Scientist: We start from a nanobody against a LytTR family transcriptional regulator from Emticicia, possibly just one domain of it.

The target is: MKTPIPNVHFPMIESGRIQIRGDRGKIKLPIKNILFLESEINYTIIYTTDGKKYLSAYTLGIYETLLTSKAEFVRTHRDTLVNMNHAETVEMHEDRRGMIKLNTGKQIQVSRRKIRMVIERNNELMRA

The starting nanobody is: QVQLVESGGGLVQAGGSLRLSCTASGYTDDVAAEAWYRQAPGKERELVAAIIFGIEKNYADSVKGRFTISRDNTKNTVSLQMDSLKPEDTAVYYCNAFMRINEDGSVTTFWGQGTQVTVSS

This is the structural model for those sequences.
Amino acid sequence: MKTPIPNVHFPMIESGRIQIRGDRGKIKLPIKNILFLESEINYTIIYTTDGKKYLSAYTLGIYETLLTSKAEFVRTHRDTLVNMNHAETVEMHEDRRGMIKLNTGKQIQVSRRKIRMVIERNNELMRA
Amino acid sequence: QVQLVESGGGLVQAGGSLRLSCTASGYTDDVAAEAWYRQAPGKERELVAAIIFGIEKNYADSVKGRFTISRDNTKNTVSLQMDSLKPEDTAVYYCNAFMRINEDGSVTTFWGQGTQVTVSS
Repeated sequence: MKTPIPNVHFPMIESGRIQIRGDRGKIKLPIKNILFLESEINYTIIYTTDGKKYLSAYTLGIYETLLTSKAEFVRTHRDTLVNMNHAETVEMHEDRRGMIKLNTGKQIQVSRRKIRMVIERNNELMRA
Repeated sequence: QVQLVESGGGLVQAGGSLRLSCTASGYTDDVAAEAWYRQAPGKERELVAAIIFGIEKNYADSVKGRFTISRDNTKNTVSLQMDSLKPEDTAVYYCNAFMRINEDGSVTTFWGQGTQVTVSS
């Protein structure tokens, strides 16, 4: 296990909300309101449906581990984890890279390695 | 209003050193993270170094062991000590900060105007 950053905890999930490592221990985000998460080296920017963003010292990989079993989150690129419940369309381009258009209009790039899995998850979500 | 002002750029010979400084004004008590980015002509801006929550320091692989990021809390200044400079370090260096604006814990990012670093061979 990597040594954690002093004075921080792993994120907790409780009642559909995730606590972020936002220095102000009282920040709990409804998972349903998380649009996508983006990595910046060792920290994660969490974008919410209301247009705000939050900074977390936990890595994107930690969030991927915690969120993919709780909601329809998919790792679309090395640096991006997307809540597919907010996906409007998923497209595959001729070079097998892809694009997710979110309900907010945001467009998210999908790597060639990930596009087939993303399409499969989107199809599963539409059938549910 | 938050303003970030960089200083310390200039011309230096390869193998030399420079120290960049970035001073923040405004909401200085609510800094969540600070970083240095650089952009060489014709290239995308890239992360060089960051301090997260004033403690965790992160570096791009290309500068590890040569660059050191640090913060002086009494002056609200973040610095980048650049040693063993190489011509490929030539770029405009930008200071970047993530500031908490409101009690909801969300952040807004701010950028400085940039300072030129030129490393001659």

Numbering runs sequentially along each chain, with no antibody scheme. How does the binder sit?

Colleague: Every structure and every shift in binding here is computed, not measured. The binder's CDR3 runs along the target's Lys52 to Tyr54 strand, with Val107 bonded backbone to backbone with Lys53. Binder Asp30, Arg100 and Asp104 form salt bridges with target Arg24, Asp23 and Lys52, respectively. CDR2 covers the target's Tyr43, Leu55 and Ala57, while framework Tyr37 and Leu47 meet its Glu40 and Ile41.

Scientist: Each round alters the best design so far. Take Phe53Leu with Gly105Pro. Phe53 lies against target Gly22, Asp23, Leu55 and Ala57, and Gly105 grazes Ile27 and Tyr54. Is affinity left intact?

Colleague: Yes, predicted affinity is about the same, so we keep the starting design. Leucine holds only Leu55 and Ala57, while proline settles against Ile27 and Tyr54. The loss and gain may cancel.

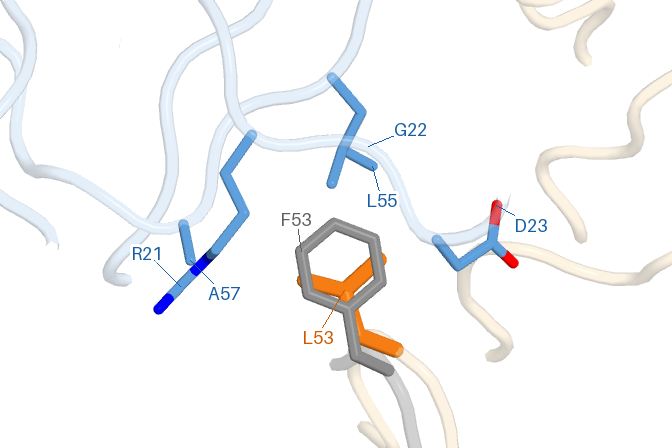
Phe53Leu near target Gly22, Asp23, Leu55 and Ala57, with the old side chain gray, the new one orange and target residues blue. The close-ups each come from a single predicted structure, whose polar contacts are dashed; the discussion ignores those that don't recur across predictions.

Scientist: Are Asn58Tyr and Arg100Gln tolerated? Asn58 rests on target Ile41, and Arg100 pairs with Asp23 but sits near the like-charged Arg24.

Colleague: No, predicted affinity falls, and the binder has no reliable placement. Tyrosine may be too bulky beside Ile41, but either change could be responsible.

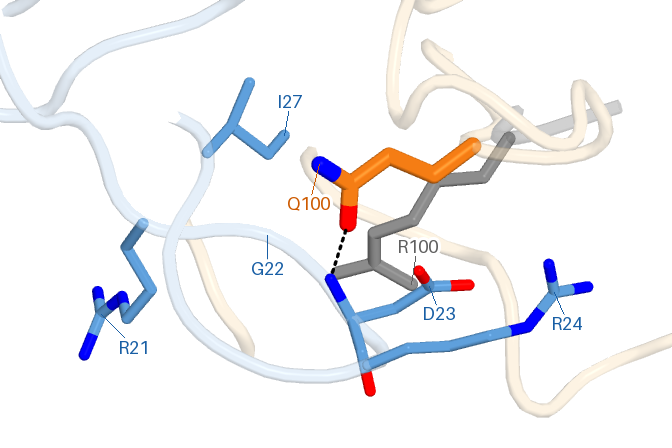
Arg100Gln near target Gly22, Asp23 and Arg24.

Scientist: Is the binder improved by Ile52Leu and Ser106Asp? Ile52 contacts the target's Tyr43, and Ser106 its Lys52 and Tyr54.

Colleague: It appears not; predicted binding worsens, with no trustworthy pose. Aspartate looks attractive beside a lysine, but might fit poorly against the strand. Leucine's different branching could also matter.

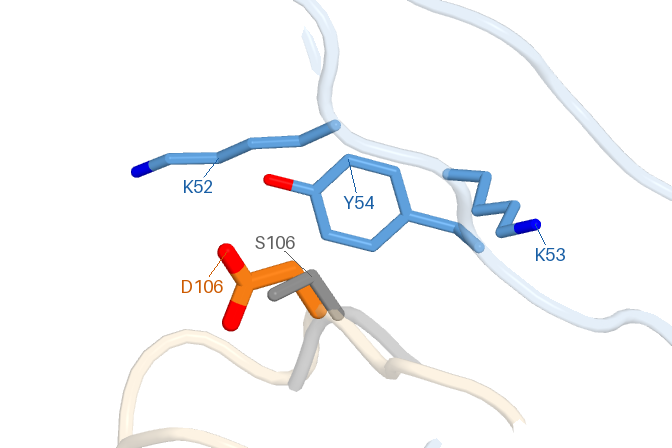
Ser106Asp beside target Lys52, Lys53 and Tyr54.

Scientist: Would ordering Ile52Lys with Val107Phe give me a better binder? Ile52 sits on target Tyr43, and Val107 both bonds to and leans on Lys53.

Colleague: No, it is expected to be worse, and its docking is uncertain. Lysine may bury a charge, or phenylalanine may crowd the backbone pairing.

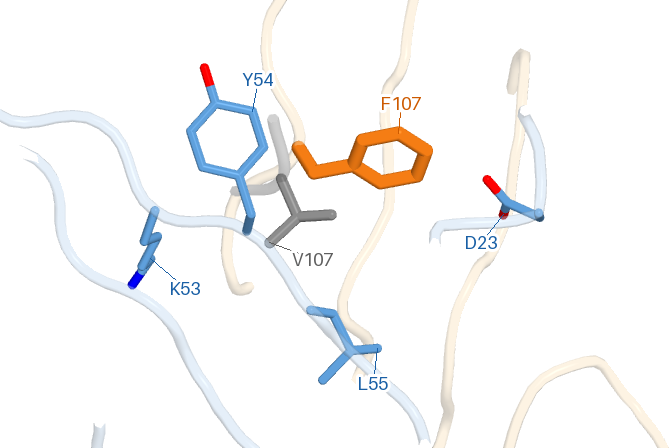
Val107Phe, overlaid on the earlier design's pose, near target Lys53, Tyr54 and Leu55.

Scientist: Is complex formation favoured or disfavoured by Met99Leu with Arg100Gln? Met99 has no stable target contact, and Arg100 bridges to target Asp23.

Colleague: Disfavoured in the prediction, with no dependable pose. Both designs carrying Gln100 fare worse, which casts suspicion on it, though it never appears alone.

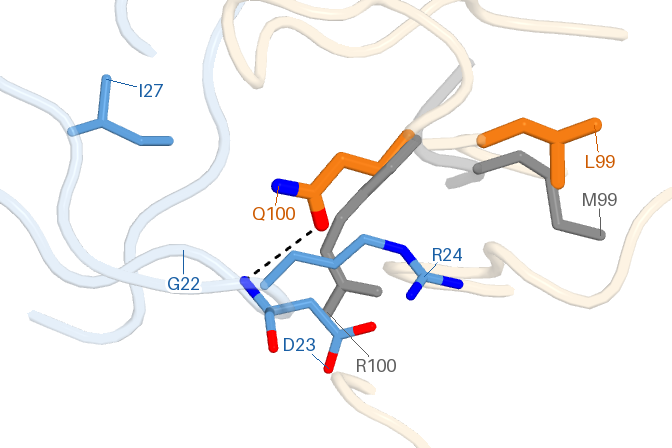
Arg100Gln and Met99Leu near target Gly22, Asp23 and Arg24.

Scientist: Do Arg100Met and Thr109Asp leave affinity intact? Arg100 still lies by target Asp23 and Arg24, and Thr109 just brushes Lys53.

Colleague: Predicted affinity actually increases, making this the best design so far. Asp109 forms a salt bridge with Lys53, and Met100 only skims Arg24. The new charge pair and relief from repulsion plausibly outweigh the lost bridge to Asp23.

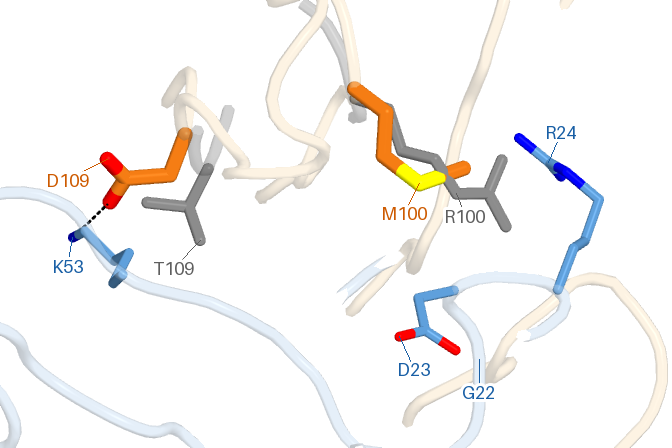
Arg100Met and Thr109Asp with target Asp23, Arg24 and Lys53.

Scientist: Are Ala50Val and Phe98Pro tolerated? Ala50 lightly meets target Tyr43, and Phe98 now covers Ile45 and Leu55.

Colleague: No, the predicted loss is large, and no convincing complex emerges. Proline removes a broad hydrophobic side chain and a backbone hydrogen-bond donor, possibly distorting the base of CDR3. Valine may also lack room.

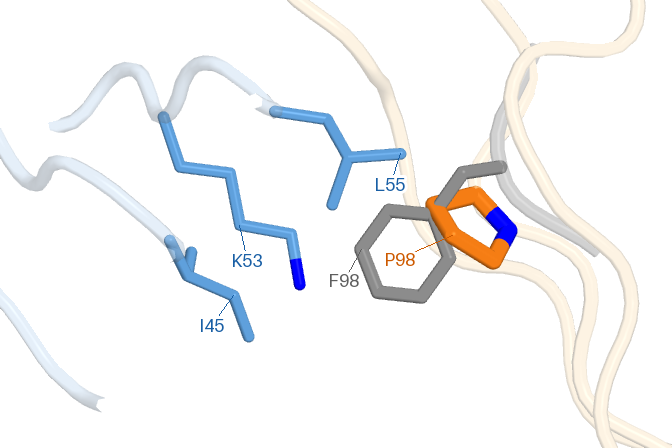
Phe98Pro near target Ile45, Lys53 and Leu55.

Scientist: Is the binder improved by Asp104Met and Ser106Glu? Asp104 pairs with target Lys52, and Ser106 nestles against Lys52 and Tyr54.

Colleague: It appears not; modelled binding worsens sharply and the pose is unresolved. Methionine cannot keep the salt bridge, and glutamate evidently doesn't compensate. Both acids tried at 106 accompany losses, perhaps because that spot needs something small and neutral.

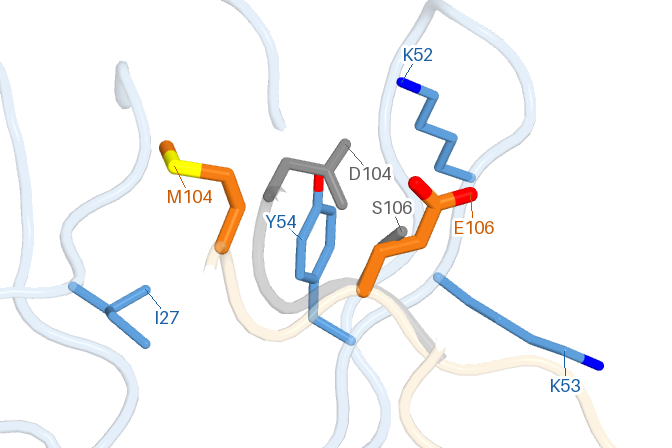
Ser106Glu and Asp104Met near target Ile27, Lys52 and Tyr54.

Scientist: Would ordering Phe53Ser, Tyr59Arg and Asp109Phe together give me a better binder? Phe53 now spans target Leu55, Ser56 and Ala57, Tyr59 grazes Ile41, and Asp109 pairs with Lys53.

Colleague: No, a much worse one by prediction, with no credible placement. Giving up hydrophobic cover and a salt bridge together is probably costly. Arginine's share is unclear.

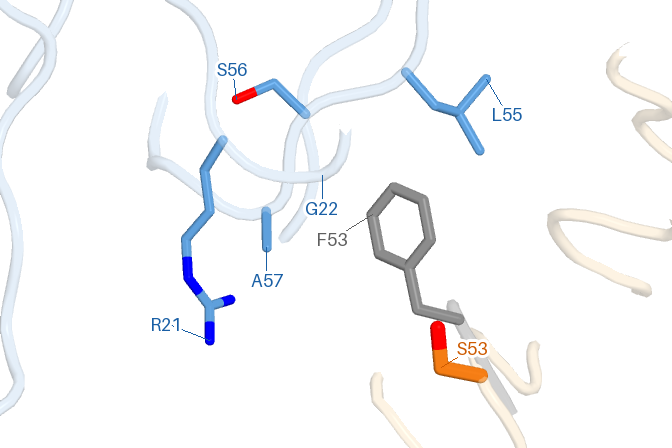
Phe53Ser, overlaid on the earlier design's pose, near target Leu55, Ser56 and Ala57.

Scientist: Is complex formation favoured by Asp30Ser and Ala33Leu, both in CDR1? Asp30 has no lasting contact at this stage, and Ala33 hardly reaches target Leu55.

Colleague: Favoured, according to the prediction, and both carry forward. Ser30 hydrogen-bonds to the target's Asp23, and Leu33 fits against its Tyr43 and Leu55, though binder Phe98 lets go of Leu55. Leucine probably fills a hydrophobic gap, while serine suits an acidic neighbour better than aspartate would.

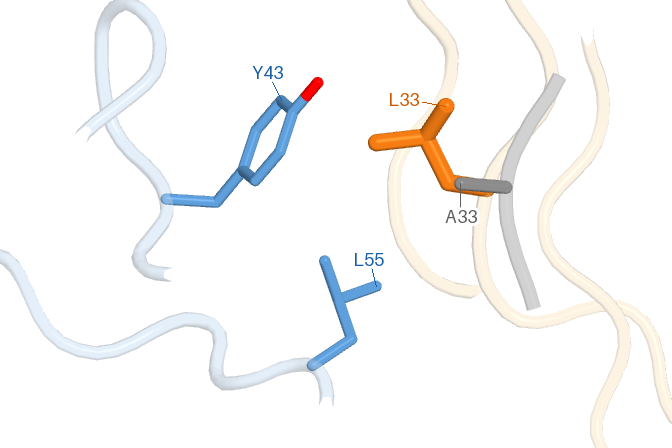
Ala33Leu beside target Tyr43 and Leu55.

Scientist: Do Met100Leu and Gly105Trp leave affinity intact? Met100 now rests on target Gly22 and Asp23, and Gly105 skims Ile27 and Tyr54.

Colleague: No, predicted affinity drops. Tryptophan reaches the target's Arg24, Gly25 and Ile27, but Leu100 finds no steady partner and the binder's Ser30 loses its hydrogen bond. The big ring may displace the target's loop, so added contact need not help.

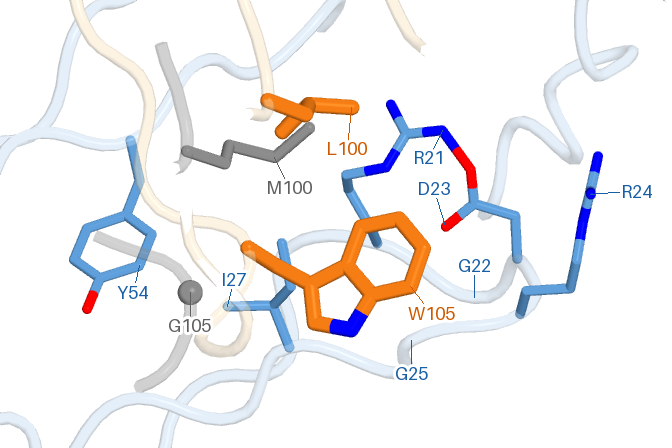
Gly105Trp and Met100Leu with target Gly22, Asp23, Arg24, Gly25 and Ile27.

Scientist: Are Met100Asn and Ile101Leu tolerated? Met100 touches target Gly22 and Asp23, while Ile101 makes no regular contact.

Colleague: Yes, with predicted affinity essentially unchanged, so the best design so far stands. Asn100 lies against target Arg24 with a backbone hydrogen bond, and Leu101 stays unengaged. Binder Phe53 shifts toward Gly22 and Asp23 as Ser30's bond disappears, which looks like an even trade.

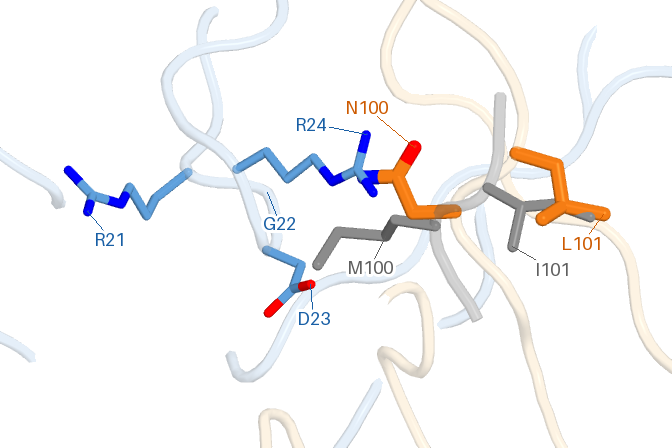
Met100Asn and Ile101Leu near target Gly22, Asp23 and Arg24.

Scientist: Is the binder improved by Glu56Gln and Met100Phe? Glu56 has no settled partner, and Met100 again starts on target Gly22 and Asp23.

Colleague: It appears so; predicted binding strengthens and both are kept. Phe100 covers the same two residues, and Gln56 brushes target Asn42 and Ala57. A flat ring may suit the backbone exposed at a glycine, but the contacts hardly explain the gain, and removing glutamate's charge could contribute.

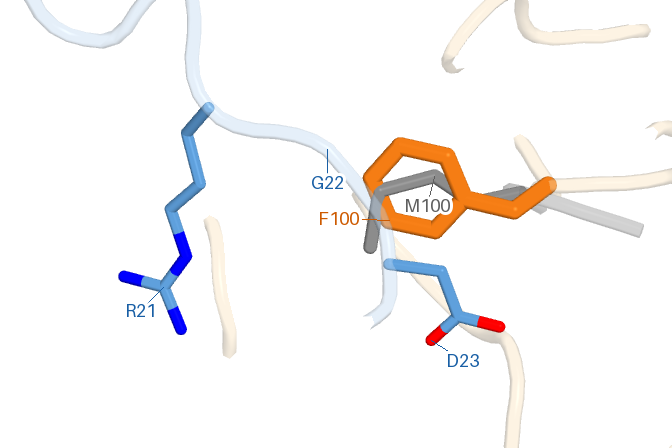
Met100Phe near target Arg21, Gly22 and Asp23.

Scientist: Would ordering Ile52Val, Phe98Met and Thr108Asp give me a better binder? Ile52 touches target Tyr43, Phe98 touches Ile45, and Thr108 has no consistent contact.

Colleague: Yes, a better one is predicted, and it becomes the best design so far. Val52 contacts Tyr43, Leu55 and Ala57, Met98 retains Ile45, and Asp108 comes just within reach of Lys53. Binder Leu47 also gains Tyr43. Slimmer side chains may let the surfaces seat closer, though no change can be credited alone.

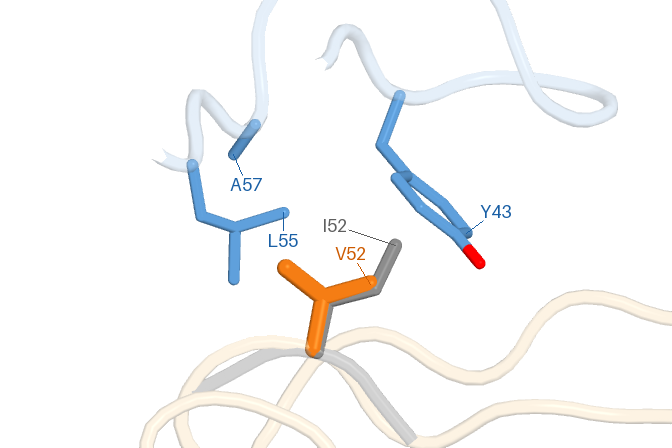
Ile52Val with target Tyr43, Leu55 and Ala57.

Scientist: Is complex formation favoured by Lys57Ile and Phe100His? Lys57 doesn't steadily engage the target, and Phe100 covers its Gly22 and Asp23.

Colleague: Disfavoured, as modelled. Ile57 remains unengaged. His100 hydrogen-bonds to Asp23 and touches Arg24, but the binder's Ser30 loses Asp23, its Leu47 loses Tyr43 and its Phe53 leaves Arg21. The new bond seems merely to replace an old one while packing suffers.

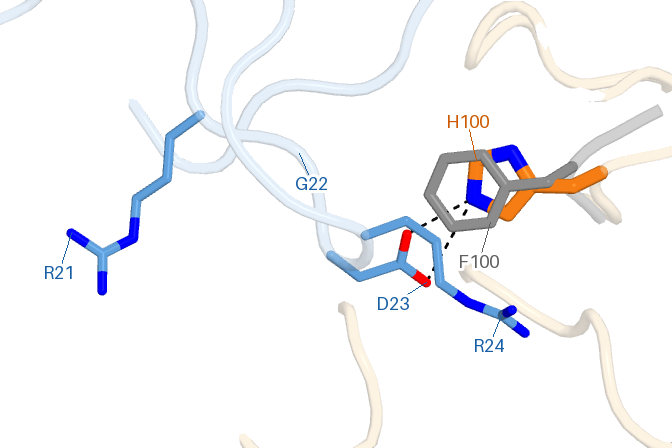
Phe100His near target Gly22, Asp23 and Arg24.

Scientist: Do Ser30Gly and Leu33Ile leave affinity intact? Ser30 bonds to target Asp23, and Leu33 sits on Tyr43 and Leu55.

Colleague: No, predicted affinity drops steeply. Ile33 keeps both partners, but Gly30 has no hydroxyl for Asp23 and only grazes Arg24. Binder Leu47 and Phe100 lose Tyr43 and Gly22, respectively, though Tyr37 regains its bond to Glu40. A looser CDR1 or isoleucine's branching may unsettle the fit.

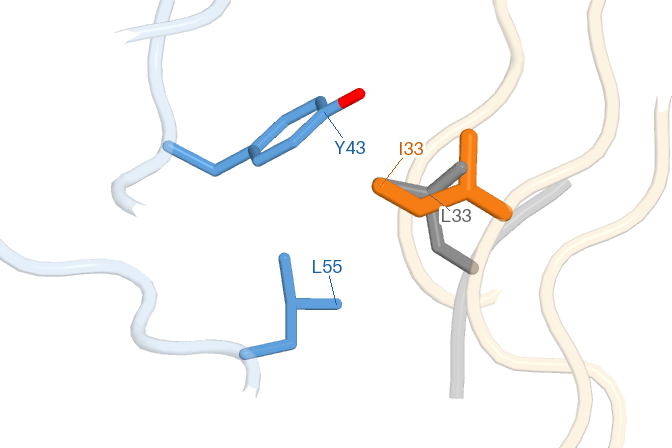
Leu33Ile beside target Tyr43 and Leu55.

Scientist: Are Asn58Arg and Gly105Arg tolerated? Asn58 now hydrogen-bonds to target Asn42, and Gly105 lightly meets Gly22, Ile27 and Tyr54.

Colleague: No, much of the predicted affinity is lost. Arg58 bonds to the backbone of Ile41 and Asn42. Arg105 touches Ile27 and pairs with Asp23, but approaches Arg24, while binder Ser30 loses Asp23 and Phe100 loses Gly22. Repulsion and crowding probably outweigh the new bonds.

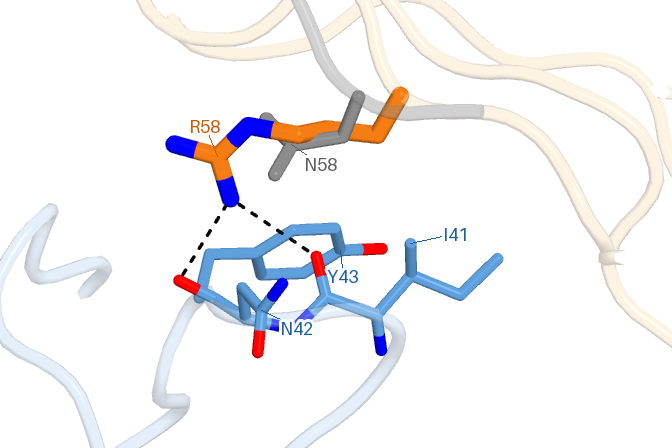
Asn58Arg near target Ile41, Asn42 and Tyr43.

Scientist: Is the binder improved by Ala50Asn and Val52Ser? Ala50 skims target Tyr43, and Val52 contacts Tyr43, Leu55 and Ala57.

Colleague: It appears not; computed binding is far weaker. Asn50 still only skims Tyr43. Ser52 hydrogen-bonds to it but leaves Leu55 and Ala57, as does the neighbouring binder Phe53. One polar bond seems a poor exchange for that hydrophobic cluster.

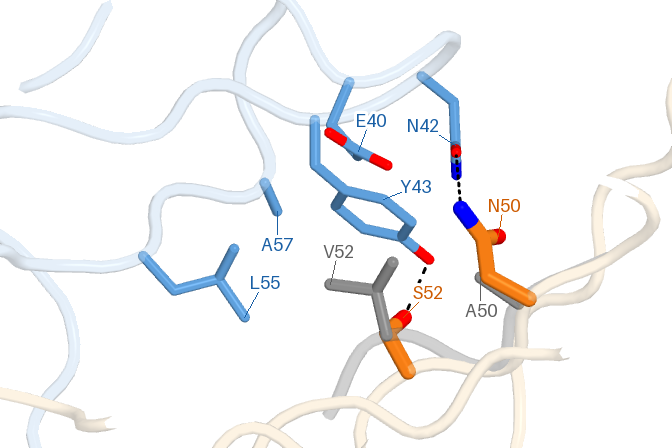
Val52Ser and Ala50Asn with target Tyr43, Leu55 and Ala57.

Scientist: Which design comes out best overall?

Colleague: The one reached with Ile52Val, Phe98Met and Thr108Asp, which also carries Asp30Ser, Ala33Leu, Glu56Gln, Arg100Phe and Thr109Asp. It is predicted to bind far better than the start, with a confidently modelled interface.

Its sequence is: QVQLVESGGGLVQAGGSLRLSCTASGYTDSVALEAWYRQAPGKERELVAAIVFGIQKNYADSVKGRFTISRDNTKNTVSLQMDSLKPEDTAVYYCNAMMFINEDGSVDDFWGQGTQVTVSS

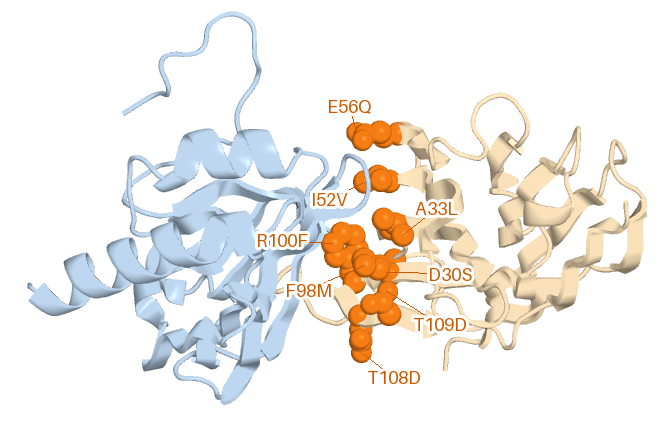
The whole final complex, with the target pale blue, the binder pale orange and side chains that differ from the start as orange spheres.

Scientist: So what does this target want from a binder?

Colleague: The predictions favour close hydrophobic cover of the target's Tyr43, Ile45, Leu55 and Ala57, supplied by binder Leu33, Leu47, Val52, Phe53 and Met98. Along the target's strand, they favour Val107's backbone pairing, a small serine at 106, and aspartates at 104 and 109 facing Lys52 and Lys53. Binder Phe100 suits the target's Gly22 and Asp23, while Ser30 and Asn58 provide compact hydrogen bonds to Asp23 and Asn42.

They argue against positive charge near the target's Arg24 and, on the binder, against polar residues at 52 or 53, acids at 106, proline at 98, glycine at 30 and long or bulky side chains at 50, 58 or 105. Because changes come in groups, these preferences are inferences, but new bonds repeatedly bring no predicted gain when existing packing gives way.